# Editing a minibinder against a YceI family protein

The target, a YceI family protein from a Saprospiraceae bacterium: MRTFTSLLCSVLWLAVSAHGQSVTWQLDTSHVQVEGTSTIHDWTVQVPDVHGTLTMNGDQISNVELTFEVNTMVSGRGATMDDKTKKALKGDTDPQIIFKSTQITSKSSNQLIASGDLTIGGVTHKMDITCQSDGNGHFSAIVPLTFSQFEIEPPSALFGSIVCGEEMTIHLELQFTH

The starting binder, 75 residues long: MKMAFKELVRQTNEKFGGNFSIEELEEVMREHMRQHGKKDEVDIADFEFHESLAEYIHDNFPDIDKKELLDTFLF

Predicted starting complex, target first:
Amino acid sequence: MRTFTSLLCSVLWLAVSAHGQSVTWQLDTSHVQVEGTSTIHDWTVQVPDVHGTLTMNGDQISNVELTFEVNTMVSGRGATMDDKTKKALKGDTDPQIIFKSTQITSKSSNQLIASGDLTIGGVTHKMDITCQSDGNGHFSAIVPLTFSQFEIEPPSALFGSIVCGEEMTIHLELQFTH
Amino acid sequence: MKMAFKELVRQTNEKFGGNFSIEELEEVMREHMRQHGKKDEVDIADFEFHESLAEYIHDNFPDIDKKELLDTFLF
């Protein structure tokens, strides 16, 4: 038989145990660019259309998802180069580059490792990304990549006389909010 | 960096040939080279020349897709 005291303790216990809440944060602003090399010059591609979410529970980050729209990427070198970029990334069939975290490891108060799956052109590669964090939703990272990690032939011109270098670097500045 | 003109002709014919002879293609490309003061080689970084060459080839061989020529020649 439940007593008045037993019911009050049950209600209080539920209220106390609910204080560890997860909050979804949304990407507010971003600055993302890709840098690479070629036979004749270095190149830069801007990635203006980025979306993302993450889960915050206290100081713990989980469930990071980022999407990068391929078909809005901008080379600054005109429509032919923009078309080459979209083609190389299979933008017609795989219009989004997707990162999904599998584990977030805190290294210090301002540094973490985001481990997860990066998918480009339908090919998934496991990544460990070292991020700087301000503890207030701002993240930055510099991510080395290669075309071969994603089974992409480096873009070329003039019958292979001009070819992109295998190595690239992604620069990310991300601001999340809630 | 330089690419030999004859190699540029050979590669262009290999990719786009079919409805003309390599000699016909070379004659067209050599006329464009001469109009631009070039002889036996091209600078691979001369993007304005490569664009105009691709357009000139399309103008003389309209069955070759202009977008494919530009995509092949330009970086």

The site on the target comprised a loop at S38 to H41, a helix carrying T80, D83, K84 and K87, and a largely hydrophobic loop from P155 to C164. The starting binder met it with residues from three helices, a loop and both ends of its chain. All structures and outcomes here were computed rather than measured, so each effect on binding is a prediction.

Design 1. Changing the binder's A to S at position 4 and D to K at position 71 greatly reduced predicted binding. A4 had made no steady contact, whereas D71 had formed a salt bridge with target K87 and a backbone hydrogen bond with target K84. The variant had no reliable placement, perhaps because those lysines repelled the new one. The starting design remained the current lead.

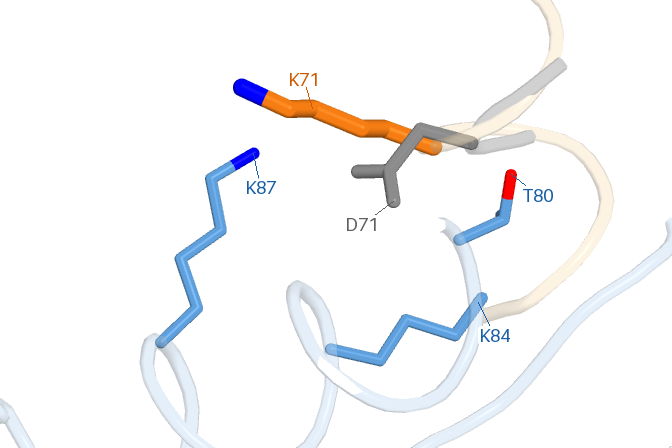
D to K at position 71 near target T80, K84 and K87, with the old side chain gray, the new one orange and target residues blue. Here and below, any dashes link polar atoms that lie close in one sampled model; the text counts only contacts that most of the models share.

Design 2. With M to H at position 1 and M to Q at position 3, the design was much less likely to bind, by the model. M1 had rested against target T39, and M3 had grazed target L158, F159 and S161. No convincing complex formed, a larger effect than these modest contacts readily explain.

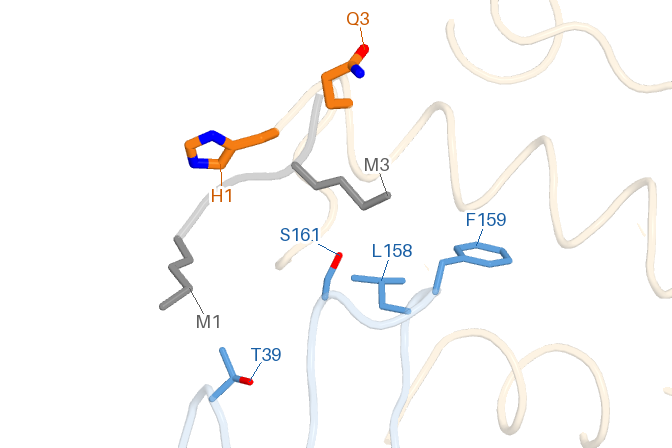
M to H at position 1 and M to Q at position 3, with target T39, L158, F159 and S161.

Design 3. A to N at position 45 and F to Y at position 75 were expected to reduce affinity sharply. Position 45 only brushed target I40, before and after. Y75 kept the phenylalanine's contacts with target S38, H41, A157, I162 and C164, reached I40 and M81, and hydrogen bonded to S38. Burying a hydroxyl may have cost more than that bond repaid, but the contacts alone did not explain the loss.

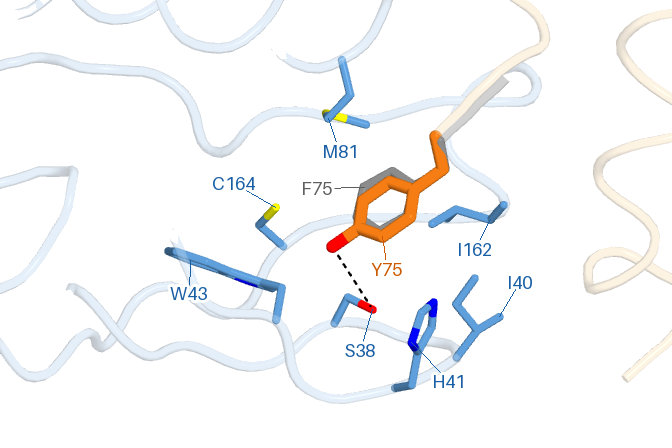
F to Y at position 75 among target S38, I40, H41, M81, I162 and C164.

Design 4. The edits I to Y at position 44 and F to H at position 47 gave a far weaker predicted binder. I44 had nestled among target I40, L158, S161 and I162, spanning both loops, while F47 had lain against target I40 and H41. Neither replacement could be placed with confidence. Tyrosine may have been too bulky for the isoleucine's space.

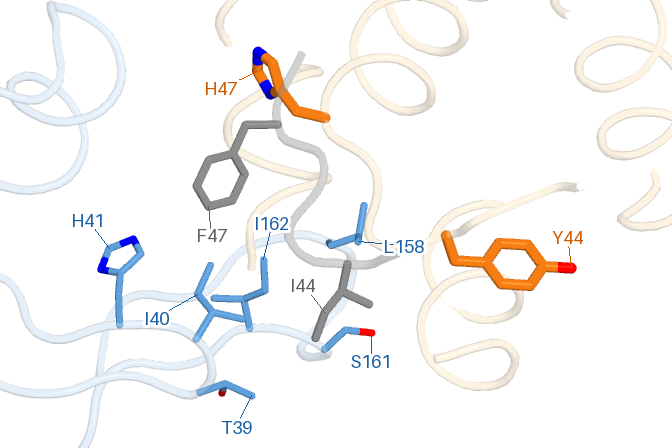
I to Y at position 44 and F to H at position 47, with target I40, H41, L158 and I162.

Design 5. After M to E at position 1 and Q to L at position 11, predicted binding fell steeply. The old residues had touched target T39 and F159, respectively, and the variant found no dependable fit. Design 2 had also replaced M1, so its nonpolar contact may have mattered in the starting binder.

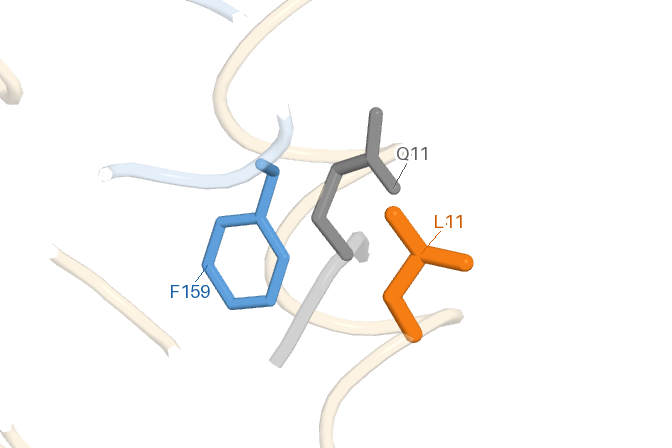
Q to L at position 11 beside target F159.

Design 6. Q to W at position 11 and F to V at position 47 were expected to enhance affinity. W11 kept the contact with target F159, plausibly offering that ring a broader surface. The smaller V47 left target H41 and only skimmed target I40, which binder A45 now pressed against. The binder also lost M1's contact with target T39 and D71's salt bridge. Neither edit could be credited alone, and both were carried forward in the current lead.

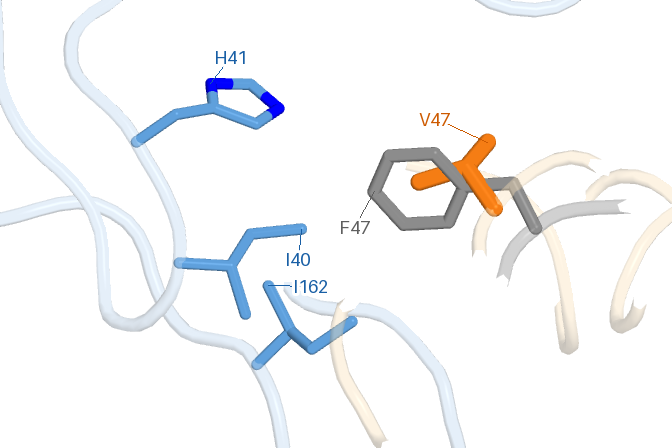
F to V at position 47 with target I40, H41 and I162.

Design 7. Swapping T to I at position 12 and F to Q at position 75 made binding much less likely, by the model. T12 had sat at the edge of target F159, but F75 had been surrounded by both target loops, including I40, H41, A157 and I162. A polar amide probably suited that pocket poorly, and the binder's position became uncertain.

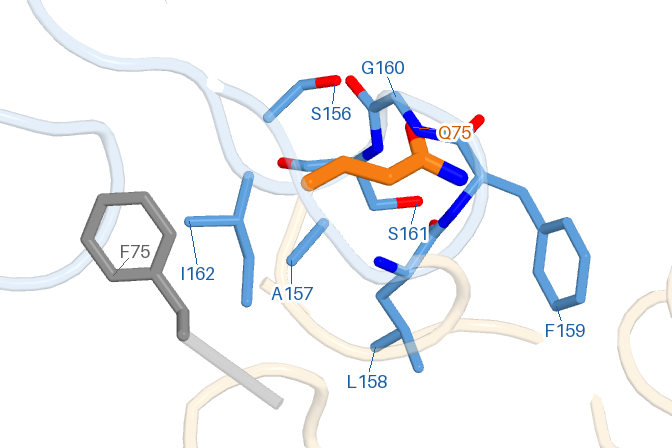
F to Q at position 75 beside the target loop from S156 to I162.

Design 8. With L to E at position 74 and F to R at position 75, the design was expected to be a far weaker binder. L74 had leaned on target T80 and made a backbone hydrogen bond with target K84. No clear bound arrangement emerged, plausibly because two hydrophobic side chains had become charged ones, which are costly to bury.

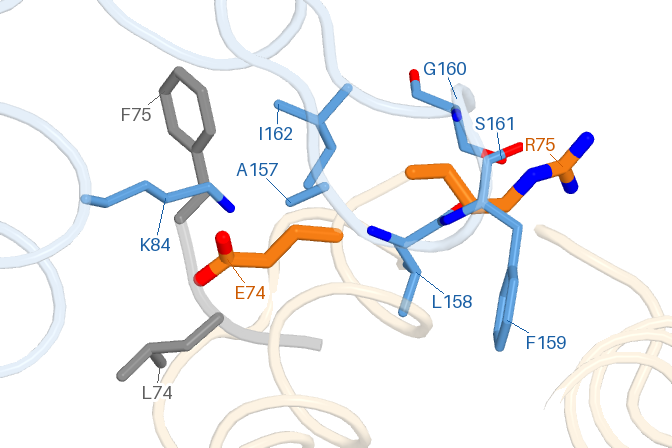
L to E at position 74 and F to R at position 75, with target K84 and A157 to I162.

Design 9. A to P at position 45 and F to M at position 73 strongly reduced predicted binding. A45 had contacted target I40, and F73 had lain against target L158 and F159; the new contacts were uncertain. Proline may have strained the binder's loop, or flexible methionine may have been a poor substitute for a flat ring.

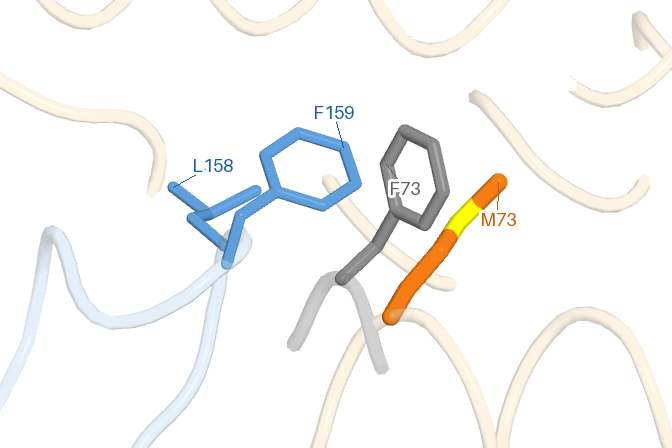
F to M at position 73 with target L158 and F159.

Design 10. Changing I to A at position 44 and F to A at position 75 was expected to cut affinity severely. Both original side chains had reached target I162 and its neighbors. Methyl groups presumably left too much of that surface uncovered, and the model could not settle on a complex.

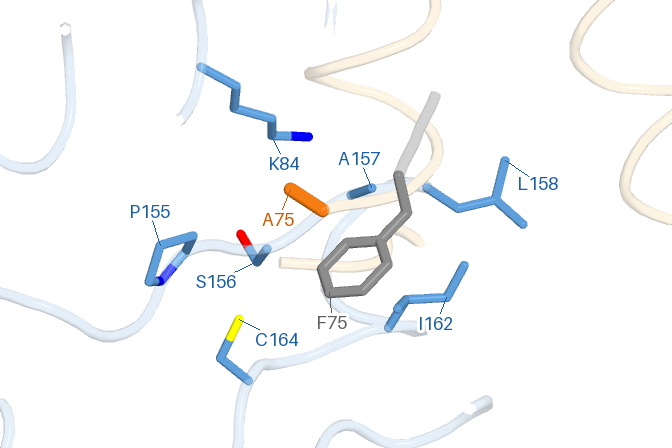
F to A at position 75 with target P155, S156, A157, I162 and C164.

Design 11. L to N at position 70 and F to I at position 75 left the design less likely to bind, by the model. N70 moved into fuller contact with target T80, while binder L74 lost its own. I75 retained target S156, I162 and C164 but gave up S38, I40, H41 and A157, suggesting that a hydrophobic residue here also needed a suitable shape.

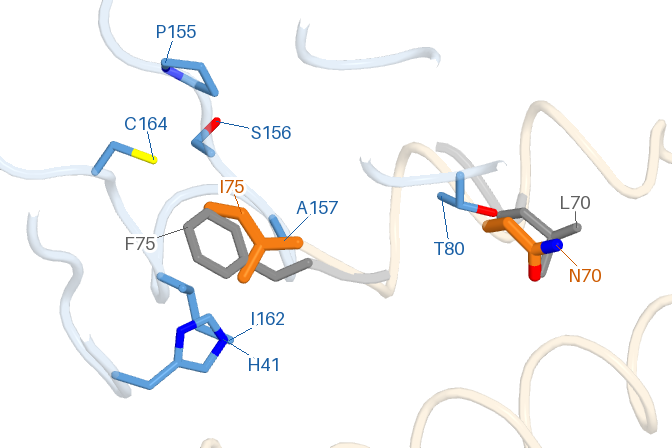
L to N at position 70 and F to I at position 75, with target H41, T80, S156, I162 and C164.

Design 12. With D to S at position 71 and F to L at position 75, predicted binding improved. S71 preserved the backbone hydrogen bond with target K84. L75 made a backbone hydrogen bond with target H41 and settled against target P155, S156, I162, V163 and C164, while binder L70 took over from L74 at target T80. Leucine branches farther from the backbone than isoleucine and may have fitted better, though the serine could also have contributed. Both edits joined W11 and V47 in the current lead.

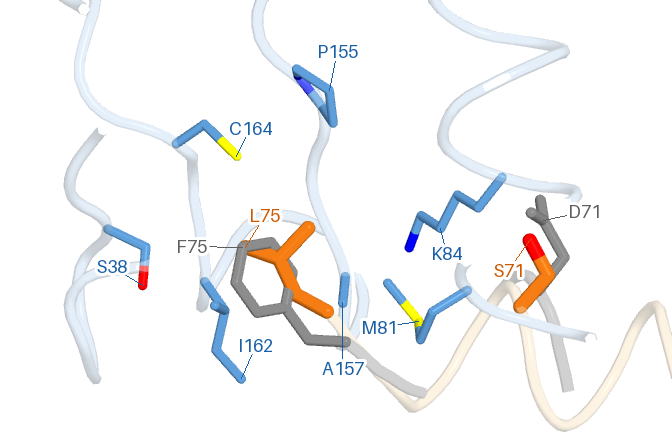
D to S at position 71 and F to L at position 75, with target K84, P155, I162 and C164.

Design 13. A to S at position 4 and W to E at position 11 left predicted binding essentially unchanged, and neither was kept. Position 4 still made no steady contact, and E11 still met target F159, so tryptophan appeared dispensable in this setting. The tolerance of S4 also pointed to K71 as the likelier problem in design 1.

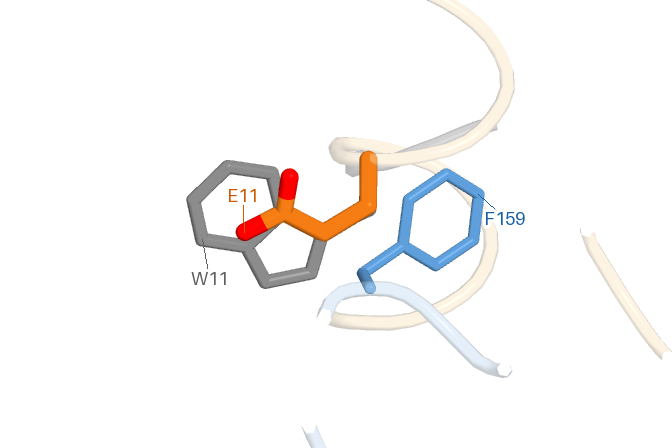
W to E at position 11 beside target F159.

Design 14. The pair W to V at position 11 and F to I at position 73 was expected to make a much weaker binder. Both rings had touched target F159, with F73 also covering target L158, and the variant lacked a trustworthy placement. Since position 11 had just tolerated glutamate, losing F73 seemed the likelier cause.

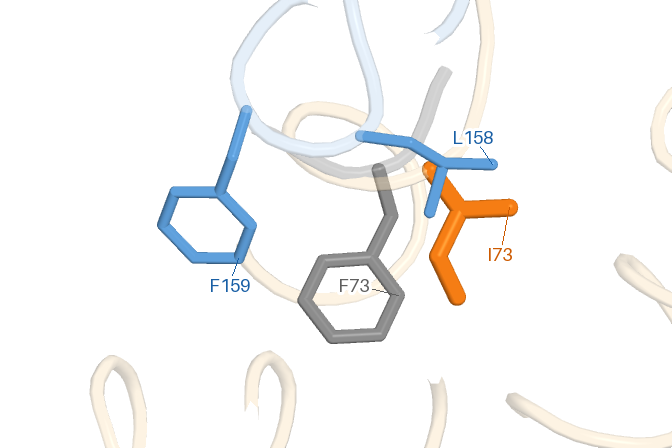
F to I at position 73 with target L158 and F159.

Design 15. Following W to L at position 11 and L to Q at position 75, predicted binding dropped heavily, with no well-defined complex. W11 had adjoined target F159, and L75 had occupied the pocket by target I162 and C164. Glutamine is close to leucine in size, so its polarity was a suspect, as in design 7. L11 could also have contributed, having appeared in design 5.

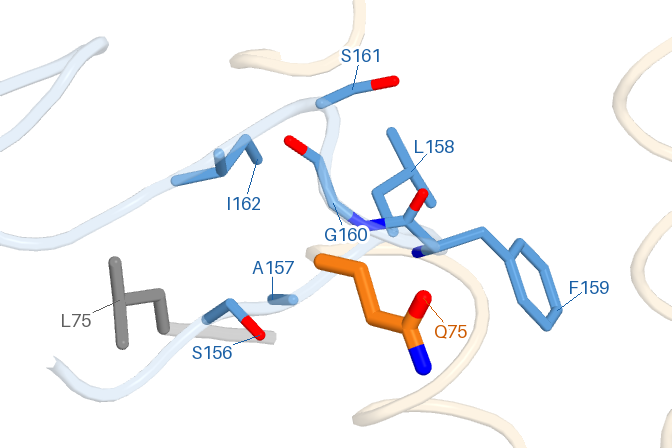
L to Q at position 75 beside the target loop from S156 to I162.

Design 16. L to Y at position 8 and F to Q at position 73 made the design far less likely to bind, by the model. L8 and F73 had both pressed on target F159. The new geometry was unresolved, but tyrosine may have crowded that ring while glutamine removed nonpolar cover.

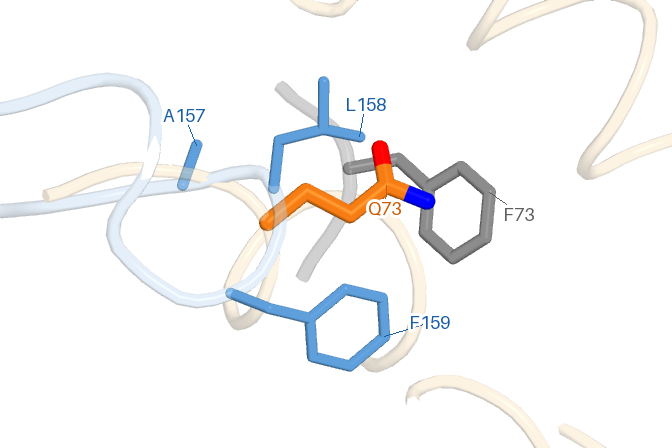
F to Q at position 73 with target A157, L158 and F159.

Design 17. H to F at position 50 and S to A at position 71 were expected to leave affinity about the same. F50 contacted target L158 as histidine had, and A71 kept the backbone hydrogen bond with target K84 while also resting against it. Any gain may have been offset when binder L8 lost target F159 and binder K67 lost its salt bridge with target D83. The current lead stood.

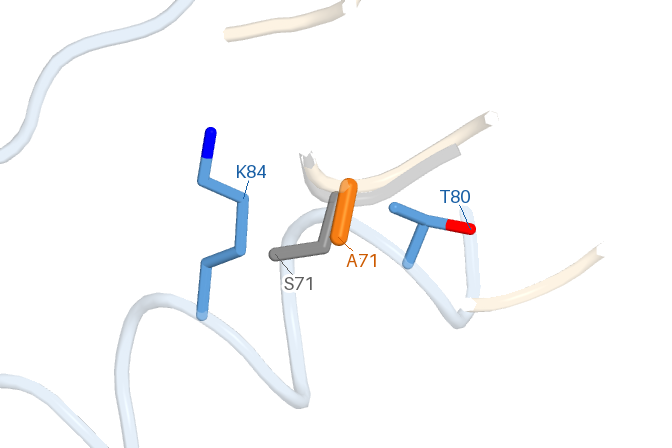
S to A at position 71 with target T80 and K84.

Design 18. With K to Y at position 67 and F to R at position 73, predicted binding was greatly reduced. Tyrosine could not reproduce K67's salt bridge with target D83, and arginine brought a charge to the position that had faced target L158 and F159. Either could explain why the model found no credible fit.

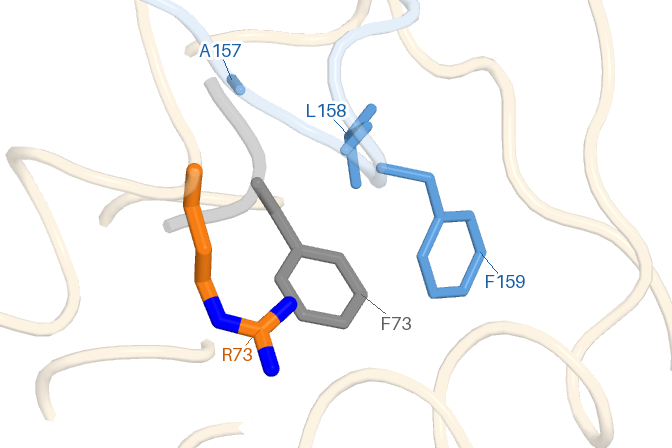
F to R at position 73 with target A157, L158 and F159.

The best overall was design 12, expected to be a far stronger binder than the start, with a confidently modeled interface. It carried Q to W at position 11, F to V at position 47, D to S at position 71 and F to L at position 75.

Its sequence: MKMAFKELVRWTNEKFGGNFSIEELEEVMREHMRQHGKKDEVDIADVEFHESLAEYIHDNFPDIDKKELLSTFLL

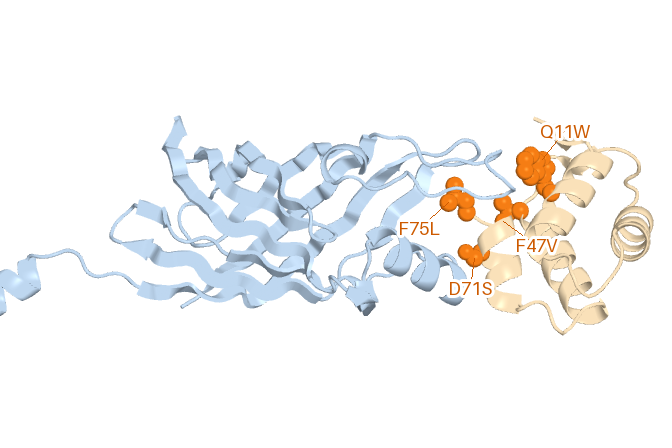
The whole final complex, with the target pale blue, the binder pale orange and side chains that differ from the start as orange spheres.

Against this target, the predictions favored hydrophobic side chains shaped to fit the two loops. At binder position 75, the best design placed leucine against target I162 and C164; phenylalanine was workable, while designs with isoleucine, alanine or polar or charged residues fared worse. Position 73 favored phenylalanine against target L158 and F159, and position 44 favored isoleucine between the loops. Binder L8, W11 and K15 gathered around target F159, though position 11 allowed some variety.

Along the target helix, the favored arrangement was more polar: backbone hydrogen bonds linking binder positions 71 and 74 to target K84, and salt bridges from binder K67 and E68 to target D83 and K87, respectively. A small, neutral residue suited position 71, and neighboring T72 paired its backbone with that of target L158. Because the edits came in pairs, these preferences remain inferences, but the predictions argued against a positive charge at 71, replacing I44 or F73, and a polar or tiny side chain at 75.